The target is a NUDIX domain-containing protein from a Chloroflexota bacterium.

Target sequence: MGARALQRVARRCRGRLRGPHLLRRGHLSGGGDREDTGGGGGALRTAREIAVIIHRDRRYLMLHRAIDDYWHVVAGVVEDGETYAEAAARELREETGLDAVVIDVGIRQRYRVPDDWRSEYLAGVNEVAIENFAVEVPPGWEPVLNEEHDSYRWLSLPDAIAIEHWPETKEVLAFVAR

Starting binder sequence: GMTVDEFRERLSELFSRYQVDGDKAAQLVLEFAANPESMDAEEREDIRVMLTYVRDNRELELAATAERRLAAL

The two are predicted to dock like this:
Amino acid sequence: MGARALQRVARRCRGRLRGPHLLRRGHLSGGGDREDTGGGGGALRTAREIAVIIHRDRRYLMLHRAIDDYWHVVAGVVEDGETYAEAAARELREETGLDAVVIDVGIRQRYRVPDDWRSEYLAGVNEVAIENFAVEVPPGWEPVLNEEHDSYRWLSLPDAIAIEHWPETKEVLAFVAR
Amino acid sequence: GMTVDEFRERLSELFSRYQVDGDKAAQLVLEFAANPESMDAEEREDIRVMLTYVRDNRELELAATAERRLAAL
């Protein structure tokens, strides 16, 4: 949020501003757990979101958001007609190329939409419910990123928590190994 | 004391609700961490992460106790 906005303004003197992703076309989006994976044509965020924590050998996959310049996990909104688990599997495939059964971590969260992200959500959505998932991958597996992310790191749990942008997701990471 | 399986079950029940009582979750972590000698190395590493989170995100006695538990690991 704040410090990154100033950096983006400096770079944006050449034409770009922002939050999470839509801004290749010049407009703002929400934070990590509030990532806009749809974006096109007026698709706004719903009140249901997911996160997927990918891990192996006590290392955790963190993805760098290309436009918004922060680190987060696989995340996205739950679309009409899908369950949270279906959305988690879909986002996992879209963001990393992995087709896998996701495991419900059993951590439920609710957060209020931040004031500076209001424009990214449907009118009347003031709170978001999050269901969190995990998947273990083999030692040799690496993600194939889509346009939303430009790099990734495998980090120890303490380092993943430290680099994670969103407080809600820091909490999930802190308790995922329970 | 509380077994690791009992700790995990109780913590999971707290987190299964959309309105997690963060102080109760912290108290549970602190109670389990009172006896680090009963933990294996992996359990101690996991509890260290949880204790660090409690220290950094709770207030007053909960944060102070987490710091003491960390020092004792």
């Amino acid at each position: 949020m704040g410090a990154r906005a100033l950096q983006r303004v400096a770079r944006r003197c050449r034409g770009r501003l922002r939050g999470p992703h839509l801004l290749r076309r010049g407009h703002l989006s929400g934070g990590g757990d509030r990532e806009d994976t749809g974006g096109g044509g007026g698709a706004l965020r719903t009140a249901r979101e997911i996160a997927v924590i990918i891990h192996r050998d006590r290392r955790y996959l963190m993805l760098h958001r290309a436009i918004d310049d922060y680190w987060h996990v696989v995340a996205g909104v739950v679309e009409d007609g899908e369950t949270y688990a279906e959305a988690a599997a879909r986002e996992l495939r879209e963001e990393t190329g992995l087709d896998a059964v996701v495991i419900d971590v059993g951590i439920r969260q609710r957060y209020r939409v931040p004031d500076d992200w209001r424009s990214e959500y449907l009118a009347g959505v003031n709170e978001v419910a999050i269901e969190n998932f995990a998947v273990e991958v083999p030692p040799g597996w690496e993600p194939v990123l889509n346009e939303e992310h430009d790099s990734y790191r495998w980090l120890s749990l303490p380092d993943a928590i430290a680099i994670e942008h969103w407080p809600e997701t820091k909490e999930v990471l802190a308790f995922v190994a329970r | 004391g509380m077994t690791v399986d009992e700790f995990r079950e109780r913590l999971s029940e707290l987190f299964s609700r959309y309105q997690v009582d963060g102080d109760k979750a912290a108290q549970l972590v602190l109670e389990f961490a009172a006896n680090p000698e009963s933990m294996d190395a992996e359990e101690r590493e996991d509890i260290r992460v949880m204790l660090t989170y409690v220290r950094d995100n709770r207030e007053l006695e909960l944060a102070a106790t987490a710091e003491r538990r960390l020092a004792a690991l």

All structures and binding effects described here are computed, and none has been measured.

## Design 1: p.Tyr18Gly

Q: In the starting binder, our first parent, loop residue Tyr18 lies against target Arg108, Gln109, Arg110 and Ala129 and hydrogen-bonds to Glu131. What does p.Tyr18Gly do?

A: It is predicted to destabilize the complex greatly, and no reliable binding position emerges. Glycine has neither ring nor hydroxyl, so the loop probably loses an anchor.

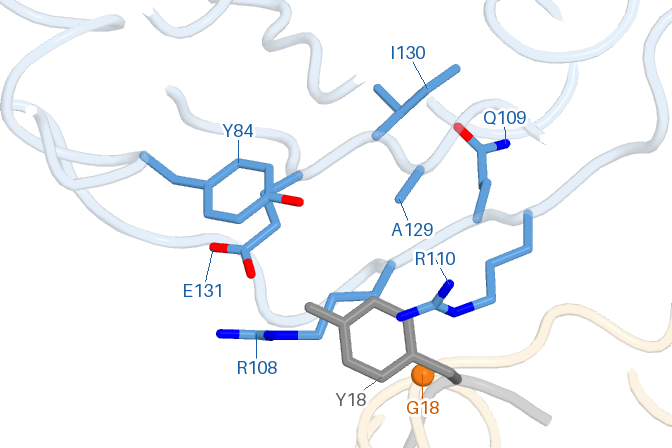
Binder p.Tyr18Gly, with the old side chain in gray, the new residue in orange, and target residues including Arg108, Arg110 and Glu131 in blue. These views use one predicted model apiece and draw its polar contacts as dashes; some don't hold up in repeat predictions, and the text doesn't count them.

## Design 2: p.Arg8Trp

Q: Arg8, in the binder's first helix, rests against target Arg178. How does p.Arg8Trp fare?

A: Predicted binding is much weaker. The tryptophan only grazes target Phe175 and the binder shifts, with Tyr18 losing its packing against target Arg108 and its hydrogen bond to Glu131. Binder Val49 also leaves target Ala174. A rigid indole may not fit where a flexible side chain does.

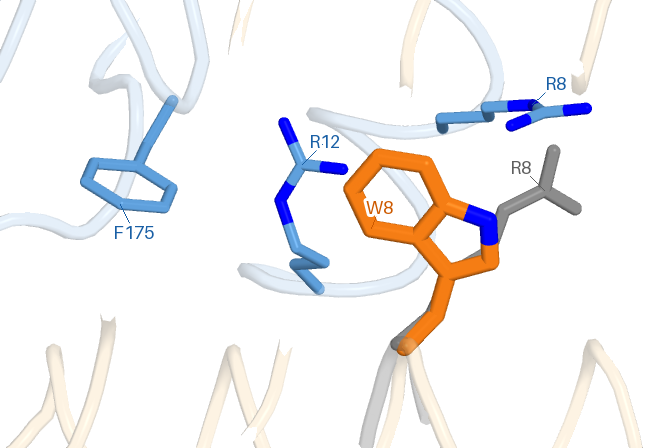
Binder p.Arg8Trp, with the target's own Arg8, Arg12 and Phe175.

## Design 3: p.Gln19Asp

Q: Binder loop residue Gln19 makes no lasting contact with the target. What follows from p.Gln19Asp?

A: The predicted effect is positive, and this design becomes the parent. Asp19 has no regular partner either, so contacts do not explain the gain. Its negative charge may suit a loop that sits beside target Arg108 and Arg110.

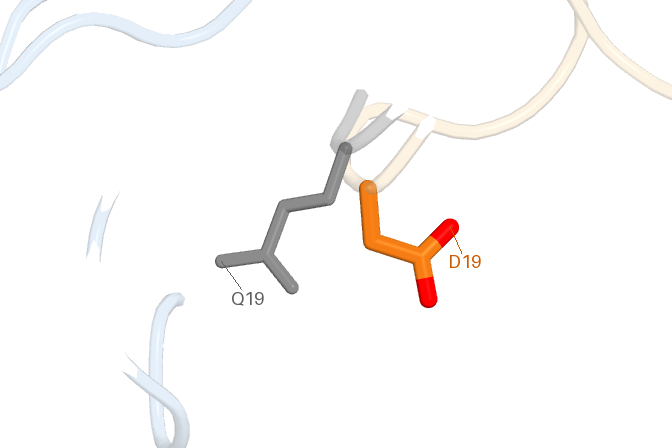
Binder p.Gln19Asp, with no target residue near enough to draw.

## Design 4: p.Tyr18Gly

Q: With Asp19 next door, binder Tyr18 still touches target Arg108 through Arg110, Ala129 and Glu131. What does p.Tyr18Gly do in this parent?

A: Predicted binding is again far weaker. Gly18 forms a backbone hydrogen bond with target Arg110, but the binder moves and its Val49 loses target Ala174. That bond apparently cannot make up for the missing side chain.

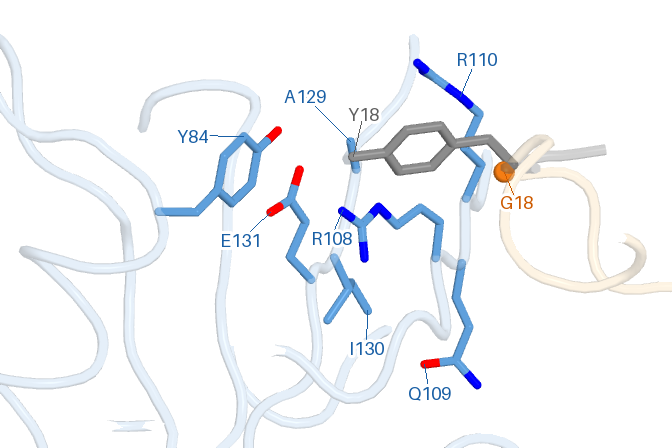
Binder p.Tyr18Gly, with target residues including Arg108, Gln109, Arg110 and Glu131.

## Design 5: p.Tyr18Arg

Q: Binder Tyr18 spreads across the target's strands and hydrogen-bonds to Glu131 there. What about the long, positive side chain of p.Tyr18Arg?

A: The predicted effect is strongly negative, and the binder's placement becomes uncertain. Arginine could in principle pair with Glu131, but it lacks the aromatic ring and may be repelled by target Arg108 and Arg110.

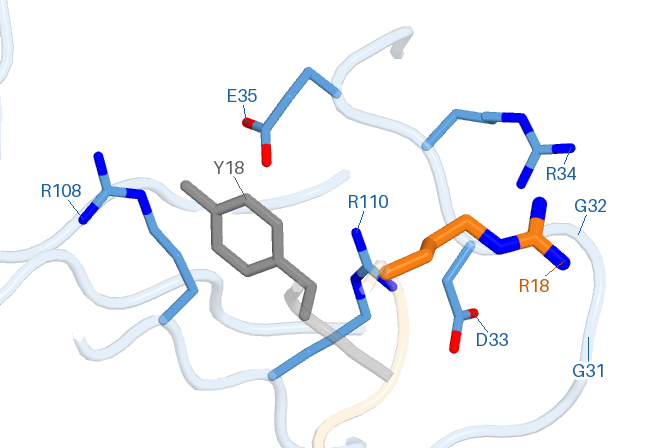
Binder p.Tyr18Arg, with target Gly31 through Glu35, Arg108 and Arg110.

## Design 6: p.Ser12Glu

Q: Ser12, in the binder's first helix, hydrogen-bonds to target Arg178. What happens when p.Ser12Glu puts an acid there?

A: The mutation is predicted to destabilize the complex severely. No dependable arrangement appears, so there is no evidence of a salt bridge. The spacing may suit a short hydroxyl group better than a long carboxylate.

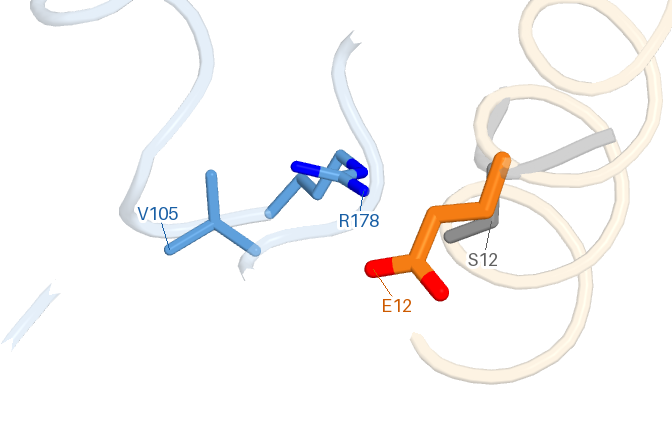
Binder p.Ser12Glu, with target Val105 and Arg178.

## Design 7: p.Met50Trp

Q: Met50, in the binder's third helix, nestles against target Phe175 and Arg178. How does p.Met50Trp compare?

A: Its predicted binding is much weaker, with no well-defined docking position. Methionine can bend around its neighbors, whereas tryptophan is probably too bulky and stiff for this space.

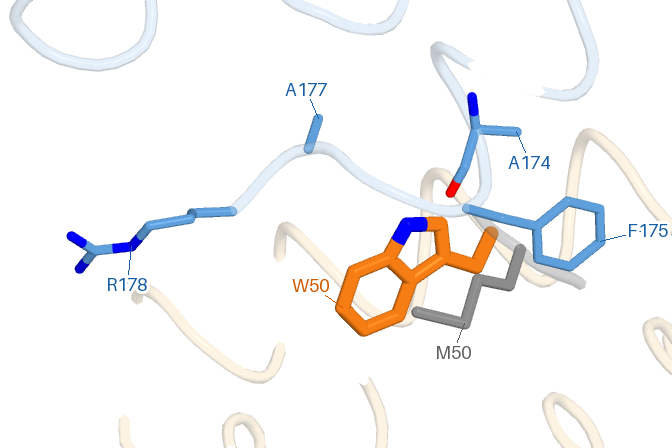
Binder p.Met50Trp, with target Ala174, Phe175, Ala177 and Arg178.

## Design 8: p.Glu42Lys

Q: In the parent, Glu42 of the binder's third helix leans on target Arg58 and forms a salt bridge with it. What comes of p.Glu42Lys?

A: A large negative effect is predicted, and the binder cannot be placed reliably. Reversing the charge likely turns attraction to that arginine into repulsion.

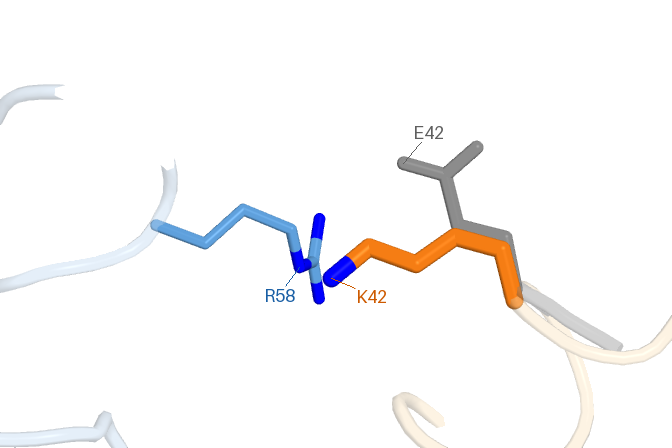
Binder p.Glu42Lys, with target Arg58.

## Design 9: p.Phe15Ile

Q: Phe15, in the binder's first helix, contacts target Ile107 and Phe175, while its backbone hydrogen-bonds to that of target Arg108. How does another hydrophobic residue perform in p.Phe15Ile?

A: Predicted binding is far weaker, and the geometry of the complex is unresolved. The shorter, branched isoleucine may fail to span the gap between target strand and helix as the flat ring does.

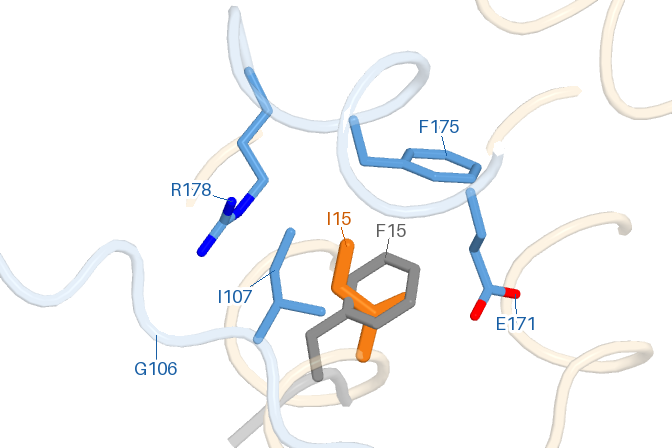
Binder p.Phe15Ile, with target residues including Ile107, Glu171 and Phe175.

## Design 10: p.Tyr18Asp

Q: Binder Tyr18 counts target Arg108 and Arg110 among its partners, along with Glu131. What does a negative charge do in p.Tyr18Asp?

A: It is predicted to destabilize the complex greatly, leaving no trustworthy binding mode. Aspartate is probably too small to replace the ring's packing, and it may repel Glu131.

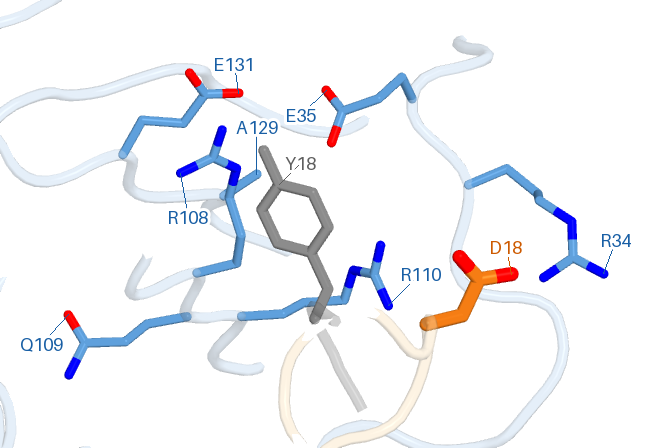
Binder p.Tyr18Asp, with target residues including Arg108, Arg110 and Glu131.

## Design 11: p.Tyr18Gln

Q: Binder Tyr18 is uncharged and hydrogen-bonds to target Glu131. What happens with p.Tyr18Gln, which supplies another neutral hydrogen-bonding group?

A: The predicted effect is strongly negative, with no settled position for the binder. Glycine, arginine, aspartate and glutamine all fare poorly, which suggests that this site needs the broad ring, perhaps together with its hydroxyl.

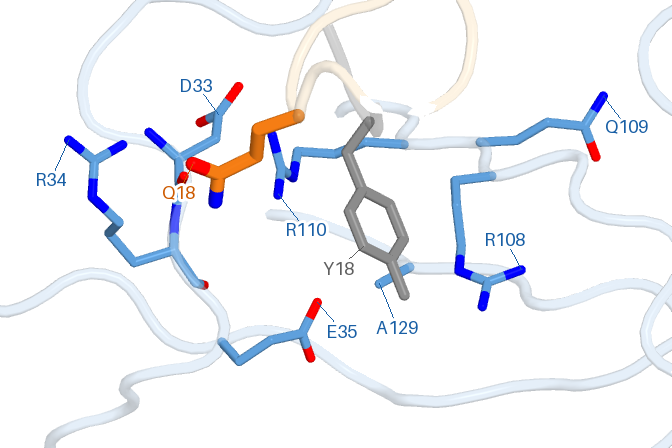
Binder p.Tyr18Gln, with target residues including Arg108, Gln109, Arg110 and Ala129.

## Design 12: p.Arg58His

Q: The binder's own Arg58 sits in a loop, without consistent target contact. Does p.Arg58His matter?

A: Yes, predicted binding is much weaker. His58 does not engage the target either, but the binder shifts, and its Arg8, Leu11 and Ser12 all lose their interactions with target Arg178. The effect seems indirect, and the contacts do not reveal what causes the shift.

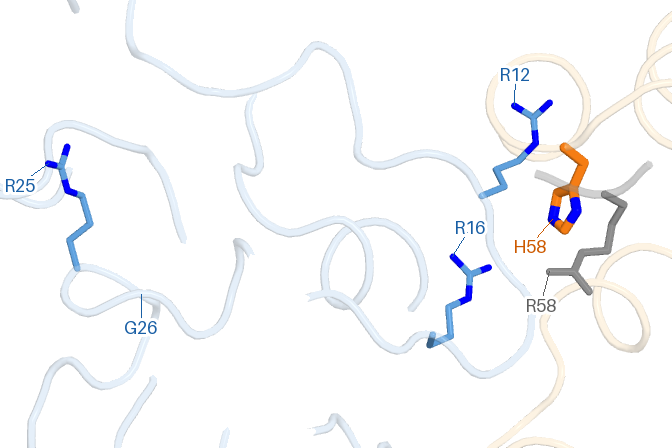
Binder p.Arg58His, with target Arg12, Arg16, Arg25 and Gly26.

## Design 13: p.Val29Met

Q: Val29, in the binder's second helix, touches target Phe175. What is the effect of lengthening it with p.Val29Met?

A: The mutation is predicted to destabilize the complex sharply, and no clear binding position remains. Binder Leu11, Phe15, Met50 and Tyr53 also gather around Phe175, so there may be no room for a longer side chain.

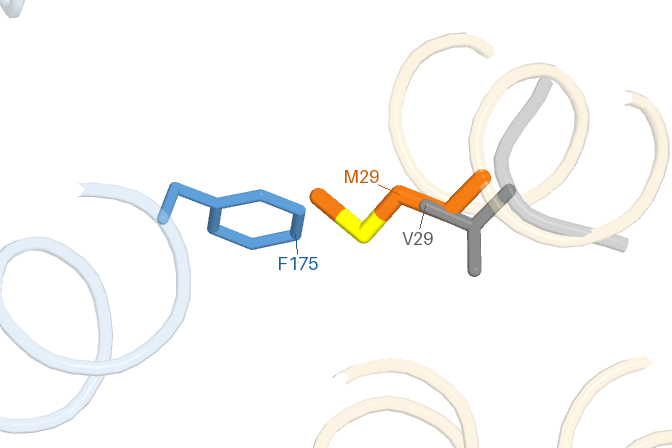
Binder p.Val29Met, with target Phe175.

## Design 14: p.Leu60Pro

Q: Leu60, in the binder's fourth helix, has no regular partner on the target. What does p.Leu60Pro do?

A: It is predicted to stabilize the complex, and this design, which keeps Asp19, becomes the parent. Pro60 gains no steady contact, and binder Val49 loses target Ala174, so the interface offers no explanation. Proline is often tolerated near the start of a helix and might stiffen the junction with the preceding loop.

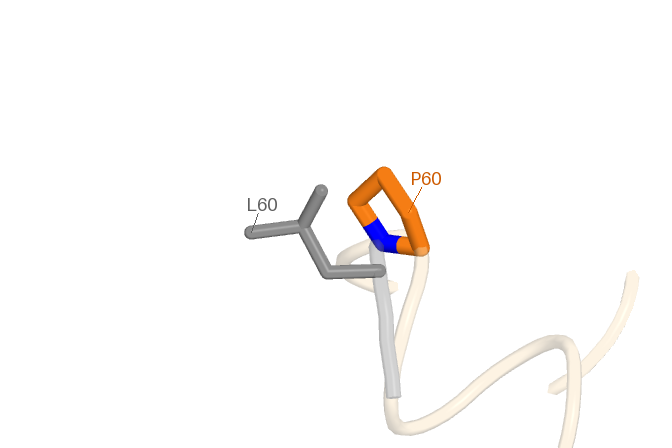
Binder p.Leu60Pro, with no target residue near enough to draw.

## Design 15: p.Arg17Glu

Q: Binder loop residue Arg17 just brushes target Arg108. What happens when p.Arg17Glu reverses its charge?

A: Predicted binding is essentially unchanged, so the mutation is not carried forward. Glu17 likewise only skims Arg108, although binder Asp19 gains a salt bridge with target Arg110. Such pairs may add little when they must compete with water.

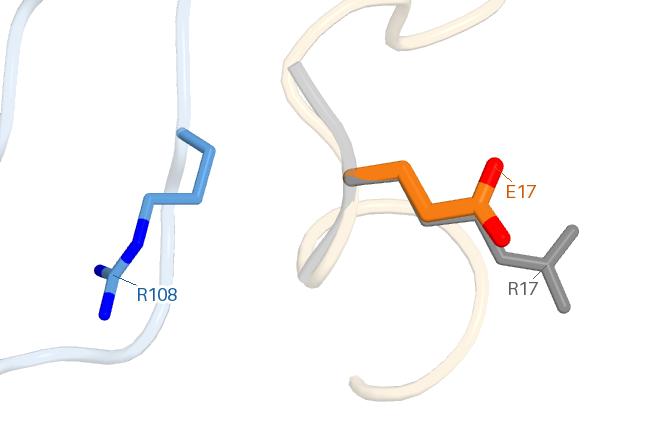
Binder p.Arg17Glu, with target Arg108.

## Design 16: p.Gly22Tyr

Q: Gly22, in the binder's second helix, makes only glancing contact with target Glu171. What does adding a ring through p.Gly22Tyr do?

A: The predicted effect is strongly negative, and the binder's position becomes uncertain. Tyrosine may crowd the target here, or the backbone may need a shape that favors glycine.

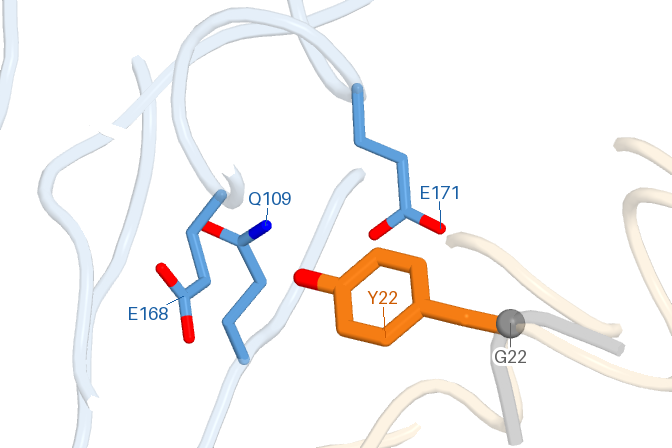
Binder p.Gly22Tyr, with target Gln109, Glu168 and Glu171.

## What the predictions favor

The best design of the series carries p.Gln19Asp/p.Leu60Pro. Its predicted binding is much stronger than that of the starting binder, and its interface is modelled with confidence.

Its sequence: GMTVDEFRERLSELFSRYDVDGDKAAQLVLEFAANPESMDAEEREDIRVMLTYVRDNREPELAATAERRLAAL

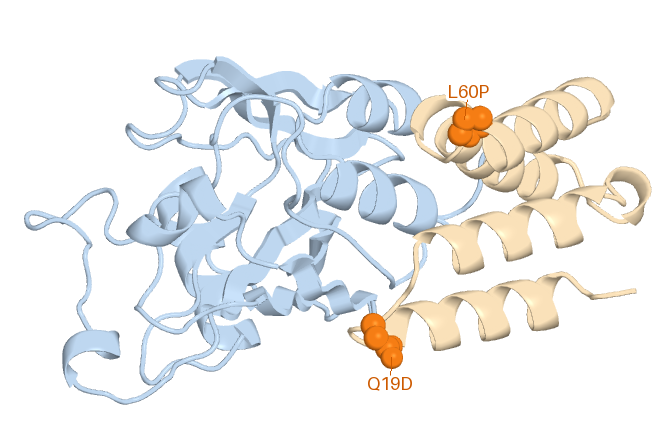
The whole complex, with the target in pale blue, the binder in pale orange, and the side chains from p.Gln19Asp/p.Leu60Pro as orange spheres.

On the target's strands, the predictions favor tyrosine at binder position 18, lying across target Arg108 through Arg110 and Ala129 and hydrogen-bonding to Glu131. They also favor an aromatic ring at binder position 15, where phenylalanine links target Ile107 to Glu171 and Phe175.

Around target Phe175, they favor closely fitted hydrophobic side chains: binder Leu11, compact Val29, flexible Met50 and aromatic Tyr53. Binder Val49 extends this surface to target Leu157 and Pro158, although positions 11, 49 and 53 are untested. Beside target Arg178, flexible Arg8 and small, polar Ser12 are the preferred binder residues.

Elsewhere in the binder, the predictions favor Asp19, Arg58 and Pro60, despite their lack of steady target contacts. They also prefer glutamate to lysine at position 42, though its partner is uncertain, since in the best design it touches target Met1 instead of target Arg58. The changes they disfavor are removing the rings at binder positions 15 and 18, reversing the charge at 42, placing histidine at 58, and adding bulk at 8, 12, 22, 29 or 50.